An arginine near the end of the target's last helix lies against two antibody phenylalanines, one from each chain. The target is small ribosomal subunit protein bS20 from Maricaulis maris, and the binder is an antibody Fv.

Target sequence: MANTNSAKKMVRKIARRTAVNKARRSRVRTFVKKVEMAITSGDQAAAKTALVEAESELMRAVGKGVYHKNTGSRKVSRLSARVKSMSA

Starting binder: VH: EVQLVESGAEVKKPGSSVKVSCKASGYTFDNYTIHWVRQAPGQGLEWMGGIAMVNGRAYYAQKFQGRVTITADESTSTAYMELSSLRSEDTAVYYCARIVFIEDGIEVVWGQGTTVTVSS VL: QSALTQPASVSGSLGQSVTISCTGTSSNVGRYNFVSWYQQHPGKAPNLMIYEDNRQSGVSNRFSGSKSGNTASLTISGLQAEDEADYYCSSYISANKYVFGGGTKLTVL

This is the structural model for those sequences.
């Protein structure tokens, strides 16, 4: 840090970024929950539709740095397998 | 903190029916299923069927199709399992279990079990 | 007769590792079926230990689950006396339907 004003500016930037990333994680969980709800109700068509949306939101969050790419890939893979198992 | 409380032990004669209740407490009602799993003395766990509480849709193991009826009363958060045409081999502990899909797996809560004894 | 096949019993010494197998078919343990592992002590309800490779809260890292082809496996390392119990695999097969394995009695010596 070059000076106290620079340190204060950095603190505000980190806080803003943290809040944005928390909102992005919360959005992802909302879409994932829609998939889980469709699975529980036994509606595979709704689950497939919700999965497309959840995958898109997960990959977008990975692209924004909210999740590591490997974490995002594992989450998508698990959701997809869960939806696929409904028609076994 | 979710708890499942089952109805009390039953002694039944062959040919009769038994109806076991499973009341959930300590939770917000949401998309979950209640499943019935029995265990005869000295034997393993056997899935009988389940019900999605949000829409009352029931699912049955083929072995019990036609003898078991699973219902739910959403207003009291209670599921019921009725087994008809009882035989001595139906003597078992009957568990209910609540299953919820979550992001990284499932959550499962078990009732305490209901002993049903079928004897003449 | 169970749709998922487990050995009736396994044994191991304190501090050793054991693996309990759960074998089915492509339709109940295959690529898209999620396998769970339950521990049951005498007189108690079962307790969920593993869902696929995810340990439940409070479950020791000595427990791990894996799946290859139509066989799921529960591995318990560093065996302790309290691990002596019955172990069941279970599979989510379709439309909110489940199946259990026949169970495995673990003896710790």
């Amino acid at each position: 840090m070059a000076n106290t004003n620079s340190a204060k500016k950095m603190v505000r930037k980190i806080a803003r970024r943290t809040a944005v990333n928390k909102a992005r994680r919360s959005r992802v969980r909302t879409f994932v929950k829609k998939v889980e709800m469709a699975i529980t109700s036994g509606d595979q068509a709704a689950a497939k539709t919700a999965l497309v949306e959840a995958e898109s939101e997960l990959m977008r969050a990975v692209g924004k740095g909210v999740y590591h790419k490997n974490t995002g890939s594992r989450k998508v893979s698990r959701l997809s397998a869960r939806v696929k198992s409904m028609s076994a | 903190e979710v708890q499942l409380v089952e109805s009390g032990a039953e002694v039944k004669k062959p040919g009769s029916s038994v109806k076991v209740s499973c009341k959930a407490s300590g939770y917000t009602f949401d998309n979950y299923t209640i499943h019935w799993v029995r265990q005869a003395p000295g034997q393993g766990l056997e899935w009988m069927g389940g019900i999605a509480m949000v829409n009352g849709r029931a699912y049955y193991a083929q072995k019990f199709q036609g003898r078991v009826t699973i219902t739910a009363d959403e207003s009291t958060s209670t599921a019921y399992m009725e087994l008809s045409s009882l035989r001595s081999e139906d003597t078992a502990v009957y568990y209910c279990a609540r299953i919820v899909f979550i992001e990284d797996g499932i959550e499962v809560v078990w009732g305490q079990g209901t002993t049903v004894t079928v004897s003449s | 007769q169970s749709a998922l096949t487990q050995p009736a019993s396994v044994s191991g010494s304190l501090g050793q590792s054991v693996t309990i197998s759960c074998t089915g078919t492509s339709s109940n343990v295959g690529r898209y079926n999620f396998v769970s592992w339950y521990q049951q002590h005498p007189g108690k309800a079962p307790n969920l230990m593993i869902y696929e490779d995810n340990r439940q809260s409070g479950v020791s890292n000595r427990f791990s689950g894996s799946k290859s082809g139509n066989t799921a496996s529960l591995t318990i390392s560093g065996l302790q006396a309290e691990d002596e119990a019955d172990y069941y695999c279970s599979s989510y097969i379709s439309a909110n339907k489940y199946v259990f394995g026949g169970g495995t009695k673990l003896t710790v010596l």

The structures and binding outcomes here are all computer predictions, and none has been measured. Numbering runs sequentially along each chain, and binder residues are marked heavy or light. Each mutant is compared with its parent, the best design so far.

What does threonine do in place of heavy Gly105, a CDR-H3 residue that grazes target Arg82? It ranks better and becomes the parent. The threonine holds no steady contact, but heavy Phe29 now meets target Lys33, and heavy Glu103 meets target Arg29. Replacing a flexible glycine may steady the loop.

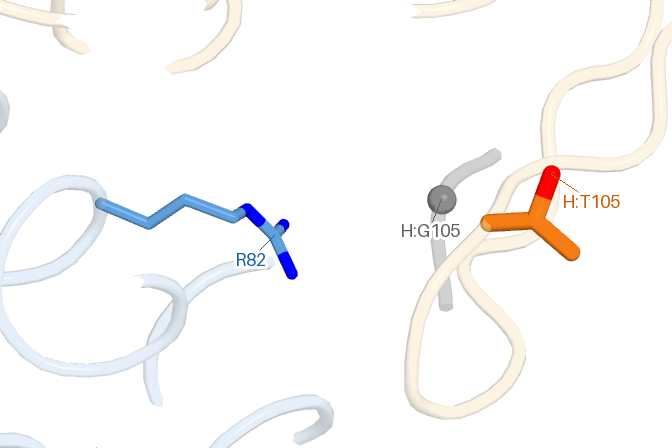
Threonine (new, orange) in place of heavy Gly105 (old, gray), with target Arg82 (blue). Each close-up shows one of several predicted models, with close polar atoms joined by dashes; some don't hold up in repeat predictions, and the text doesn't count them.

Heavy Asn55 hydrogen-bonds to the backbone of target Ser41, while light Tyr92 brushes target Ile39, Arg82 and Ser85. What if they become histidine and methionine, respectively? The mutant ranks worse and has no reliable pose. Losing the hydrogen bond could matter, but either substitution may be responsible.

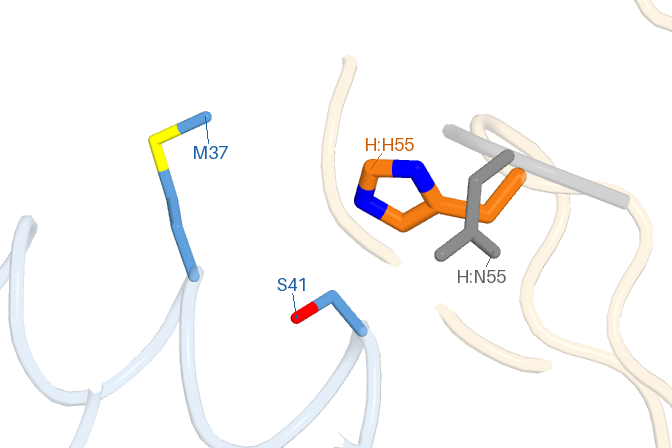
Histidine in place of heavy Asn55, with target Met37 and Ser41.

How about lysine in place of light Asn33, which has no lasting contact from CDR-L1? Predicted binding hardly moves, so the parent stays. The lysine rests on target Ala81, and light-chain gains may be offset by heavy-chain losses.

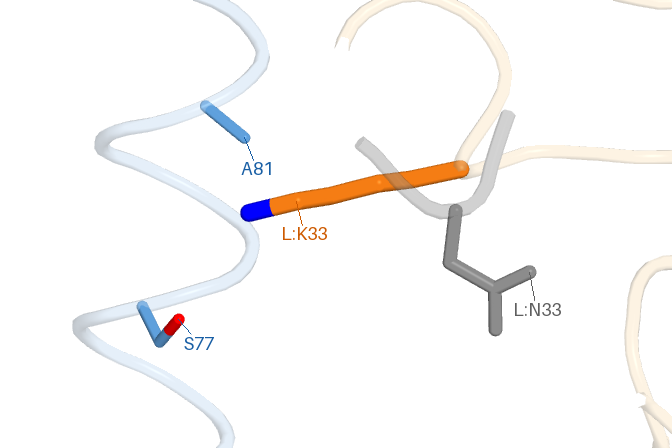
Lysine in place of light Asn33, with target Ser77 and Ala81.

Heavy Ala52 sits against target Thr40, and heavy Glu103 touches target Arg29, makes a backbone hydrogen bond to Glu36 and pairs with Lys75. What follows from lysine at the first position and tyrosine at the second? Binding is predicted to be far weaker, and the pose is uncertain. Crowding by the long lysine and loss of the salt bridge are both plausible causes.

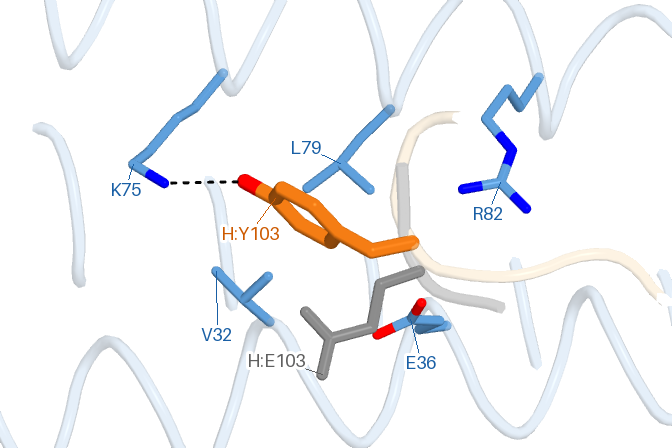
Tyrosine in place of heavy Glu103, the old binder overlaid on the new pose, with target Glu36, Lys75 and Arg82.

In CDR-H2, heavy Arg57 hydrogen-bonds to the backbone of target Ser41 and Gly42. How does serine fare there? It ranks far worse, with no dependable pose. Serine is probably too short to reach the backbone exposed where this target helix ends.

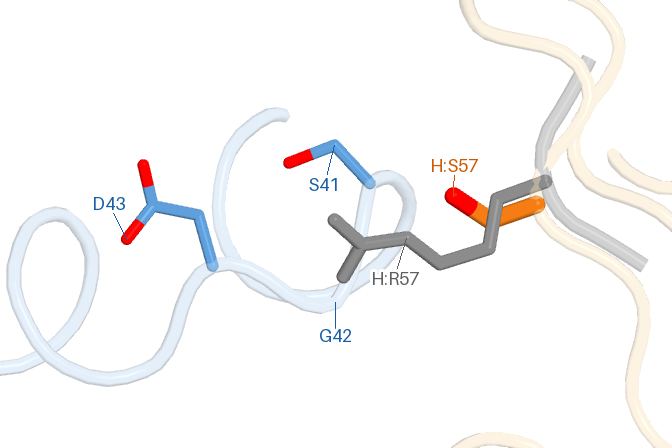
Serine in place of heavy Arg57, with target Ser41, Gly42 and Asp43.

What about glutamate in place of light Asn54, which skims target Arg78 from CDR-L2? This is predicted to diminish binding slightly. The glutamate forms a salt bridge with that arginine, but heavy Asp104 loses its own with target Lys75, perhaps an unfavorable trade.

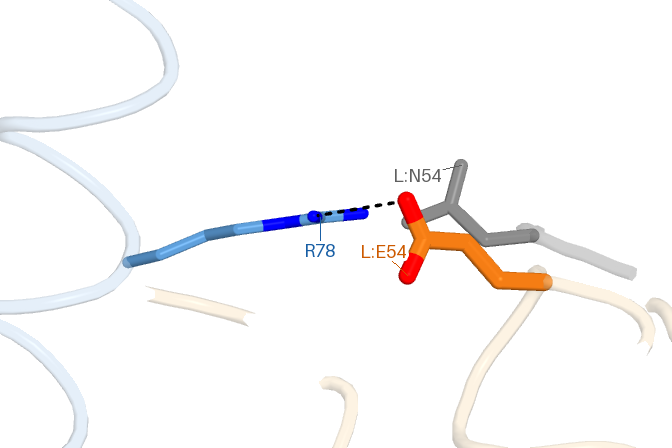
Glutamate in place of light Asn54, with target Arg78.

Heavy Phe101 leans on target Arg82 from CDR-H3. What happens with leucine in its place? The ranking is about level, and the parent stays. Leucine settles against target Glu36 and Ile39, while contacts lost in the other heavy loops may cancel any benefit.

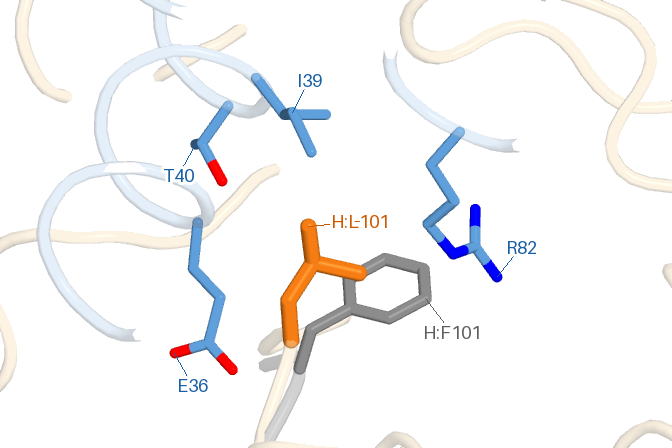
Leucine in place of heavy Phe101, with target Glu36, Ile39 and Arg82.

Heavy Val54 just reaches target Ser41, whose backbone bonds to heavy Asn55. What if histidine replaces both binder residues? The mutant ranks far worse and cannot be placed confidently. Two rings may crowd this helix end, though neither is tested alone.

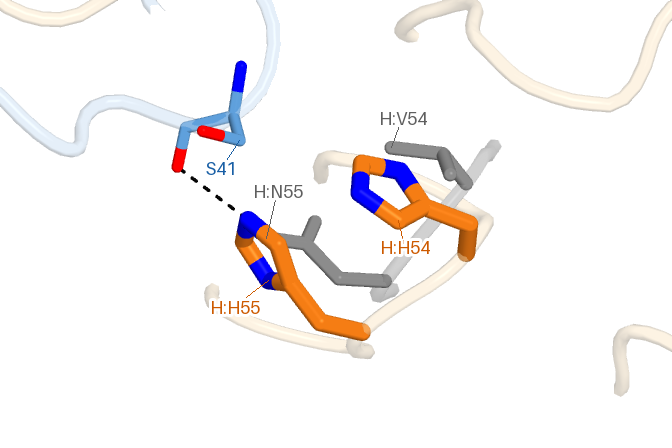
Histidines in place of heavy Val54 and Asn55, with target Ser41.

And lysines in place of both light Asn33, still without a steady partner, and light Tyr92, loosely touching target Ile39, Arg82 and Ser85? The pair is predicted to boost binding, and both carry forward. Light Lys33 hydrogen-bonds to the backbone of target Ser87, light Lys92 only grazes target Ile39, and light Ala95 gains a backbone bond with target Met86. A better hold on the target's tail may explain it. Since light Lys33 alone was neutral, the gain seems to need light Lys92, by itself or in combination.

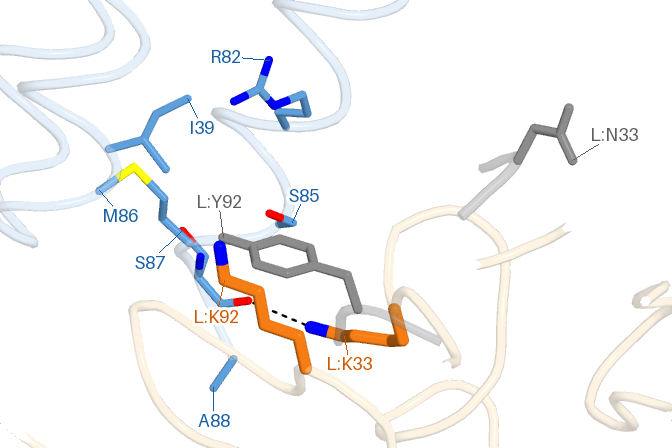
Lysines in place of light Asn33 and Tyr92, with target Ile39, Met86 and Ser87.

What comes of aspartate in place of light Asn28, which has no stable contact, plus glutamate in place of light Lys92, beside target Ile39? Predicted binding is much the same, and neither is kept. Light Glu92 pairs with target Arg82, but heavy Asn31 lets go of target Thr40. The new salt bridge may only repay such losses.

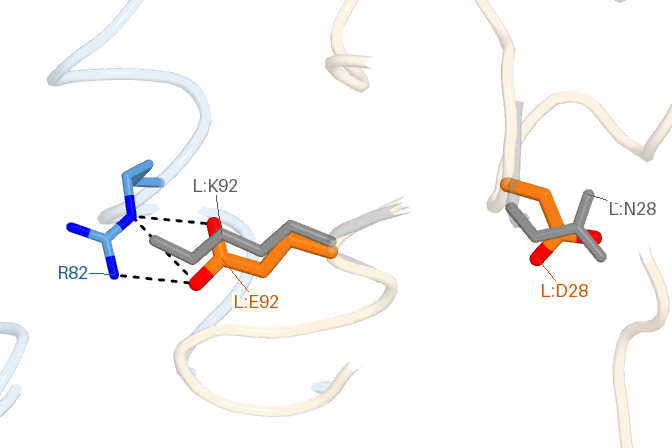
Aspartate and glutamate in place of light Asn28 and Lys92, the old binder overlaid on the new pose, with target Arg82.

How does the present parent respond to leucine in place of heavy Phe101, which still rests on target Arg82? This mutant is predicted to bind more tightly and becomes the parent. Leucine again meets target Glu36 and Ile39, and now heavy Thr105 makes a backbone hydrogen bond to target Arg82. The same substitution was neutral earlier, so its value appears to depend on the light-chain lysines.

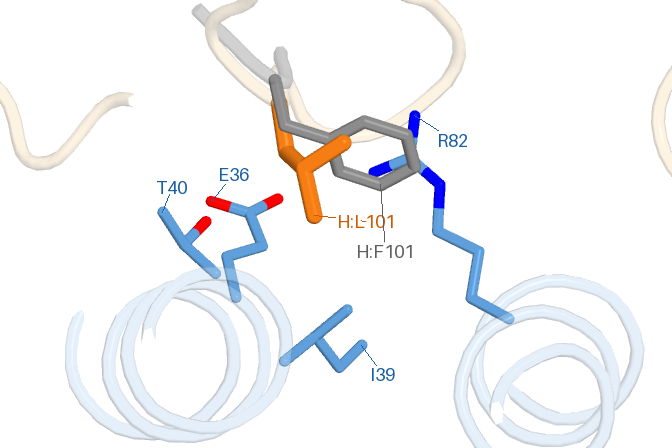
Leucine in place of heavy Phe101, with target Glu36, Ile39, Thr40 and Arg82.

Neither heavy Phe29 nor light Val29 now holds a steady target contact. What do aspartate and isoleucine, respectively, do in their places? They rank better together, and both are kept. Neither new residue engages the target, so the contacts leave this gain unexplained.

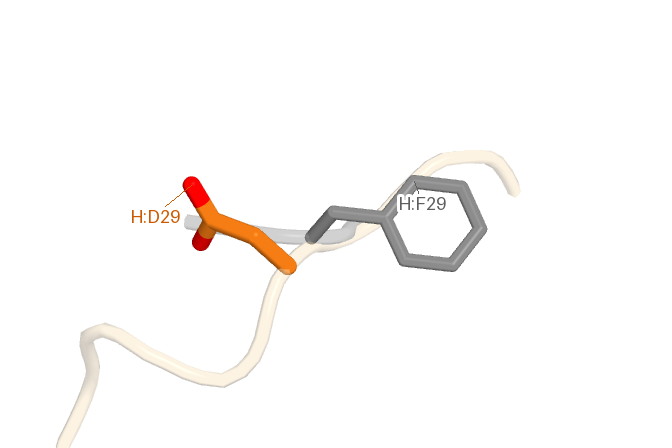
Aspartate in place of heavy Phe29, with no target residue close enough to draw.

What of tryptophan in place of heavy Tyr59, at the fringe of target Ser41 and Gly42? It ranks about the same, leaving the parent unchanged. The larger ring lies against both residues, but extra contact here apparently adds little.

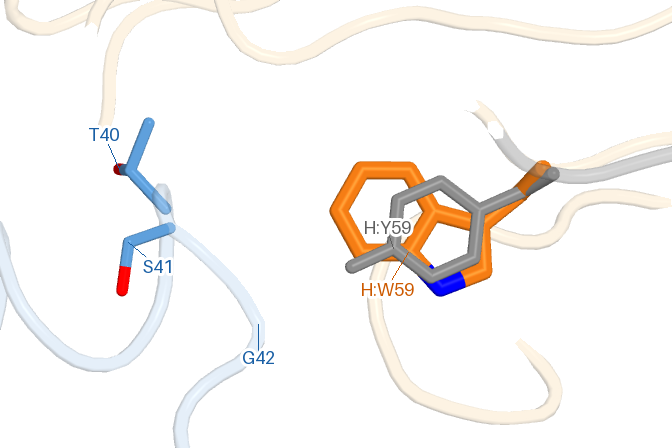
Tryptophan in place of heavy Tyr59, with target Thr40, Ser41 and Gly42.

Heavy Leu101 contacts target Glu36 and Ile39, and light Ile93 brushes target Ser85, Ser87 and Ala88. What if they become tyrosine and asparagine, respectively? The pair is predicted to diminish binding greatly. Tyrosine trades target Ile39 for Arg82, asparagine grazes only target Ser85, and CDR-H3 loses a backbone bond to target Arg82 and a salt bridge with Arg78. The bulkier ring may displace that loop, though the asparagine could share the blame.

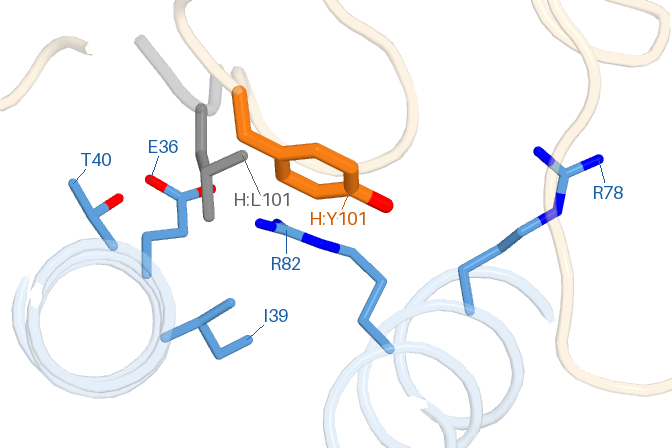
Tyrosine in place of heavy Leu101, with target Glu36, Ile39, Arg78 and Arg82.

Where does tryptophan rank in place of light Asn54, still in faint contact with target Arg78? It roughly ties with the parent, which stays. The ring lies against the arginine while heavy Asp104 loses its salt bridge there, suggesting that the two compete for one partner.

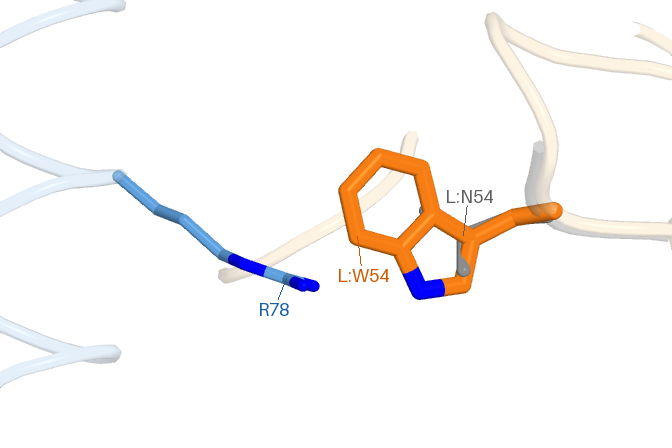
Tryptophan in place of light Asn54, with target Arg78.

Light Tyr32 rests on target Ala81 and Lys84. What does valine do in its place? The mutant is predicted to bind more weakly. Valine touches the same residues but probably covers them less fully, and heavy Asp104 loses its hold on target Arg78.

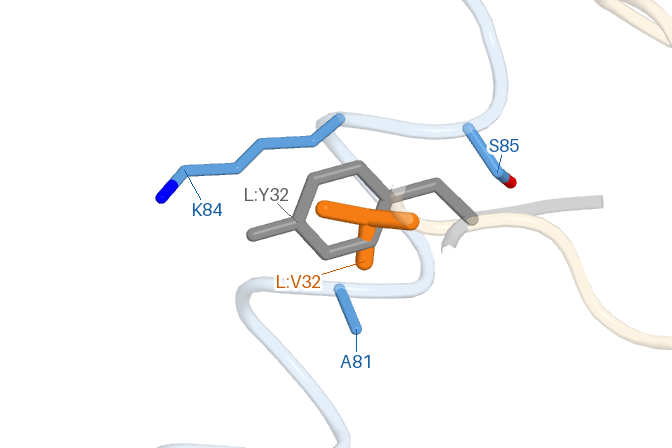
Valine in place of light Tyr32, with target Ala81, Lys84 and Ser85.

The best design overall carries heavy Asp29, Leu101 and Thr105 with light Ile29, Lys33 and Lys92. It ranks far better than the start, and its interface is predicted with confidence.

Final binder: VH: EVQLVESGAEVKKPGSSVKVSCKASGYTDDNYTIHWVRQAPGQGLEWMGGIAMVNGRAYYAQKFQGRVTITADESTSTAYMELSSLRSEDTAVYYCARIVLIEDTIEVVWGQGTTVTVSS VL: QSALTQPASVSGSLGQSVTISCTGTSSNIGRYKFVSWYQQHPGKAPNLMIYEDNRQSGVSNRFSGSKSGNTASLTISGLQAEDEADYYCSSKISANKYVFGGGTKLTVL

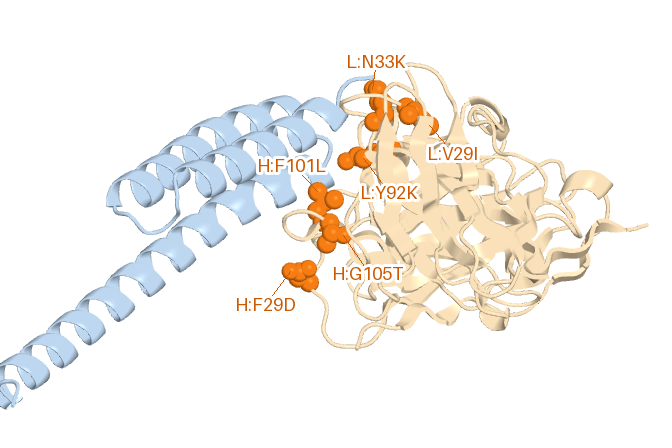
The final complex, with the target pale blue, the binder pale orange and side chains that differ from the start as orange spheres.

So what does this target want from a binder? In CDR-H3, the predictions favor a compact hydrophobic side chain, heavy Leu101, against target Glu36 and Ile39, given the light-chain lysines. The acidic heavy Glu103 and Asp104 pair with target Lys75 and Arg78, and heavy Thr105 offers its backbone to target Arg82. Around target Ser41, they favor keeping heavy Ala52 and Val54 small and retaining the hydrogen-bond donors heavy Asn55 and Arg57. The aromatic light Tyr32 and Phe34 cover the helix around target Ala81, while light Lys33 and Ala95 bond to the backbone of the target's tail.

The predictions argue against shortening heavy Arg57 or light Tyr32 and, from paired substitutions only, against bulk at heavy positions 52, 54 and 55 or tyrosine at heavy 101 or 103. They also give little reward to a new salt bridge or larger ring that comes at the cost of an existing contact.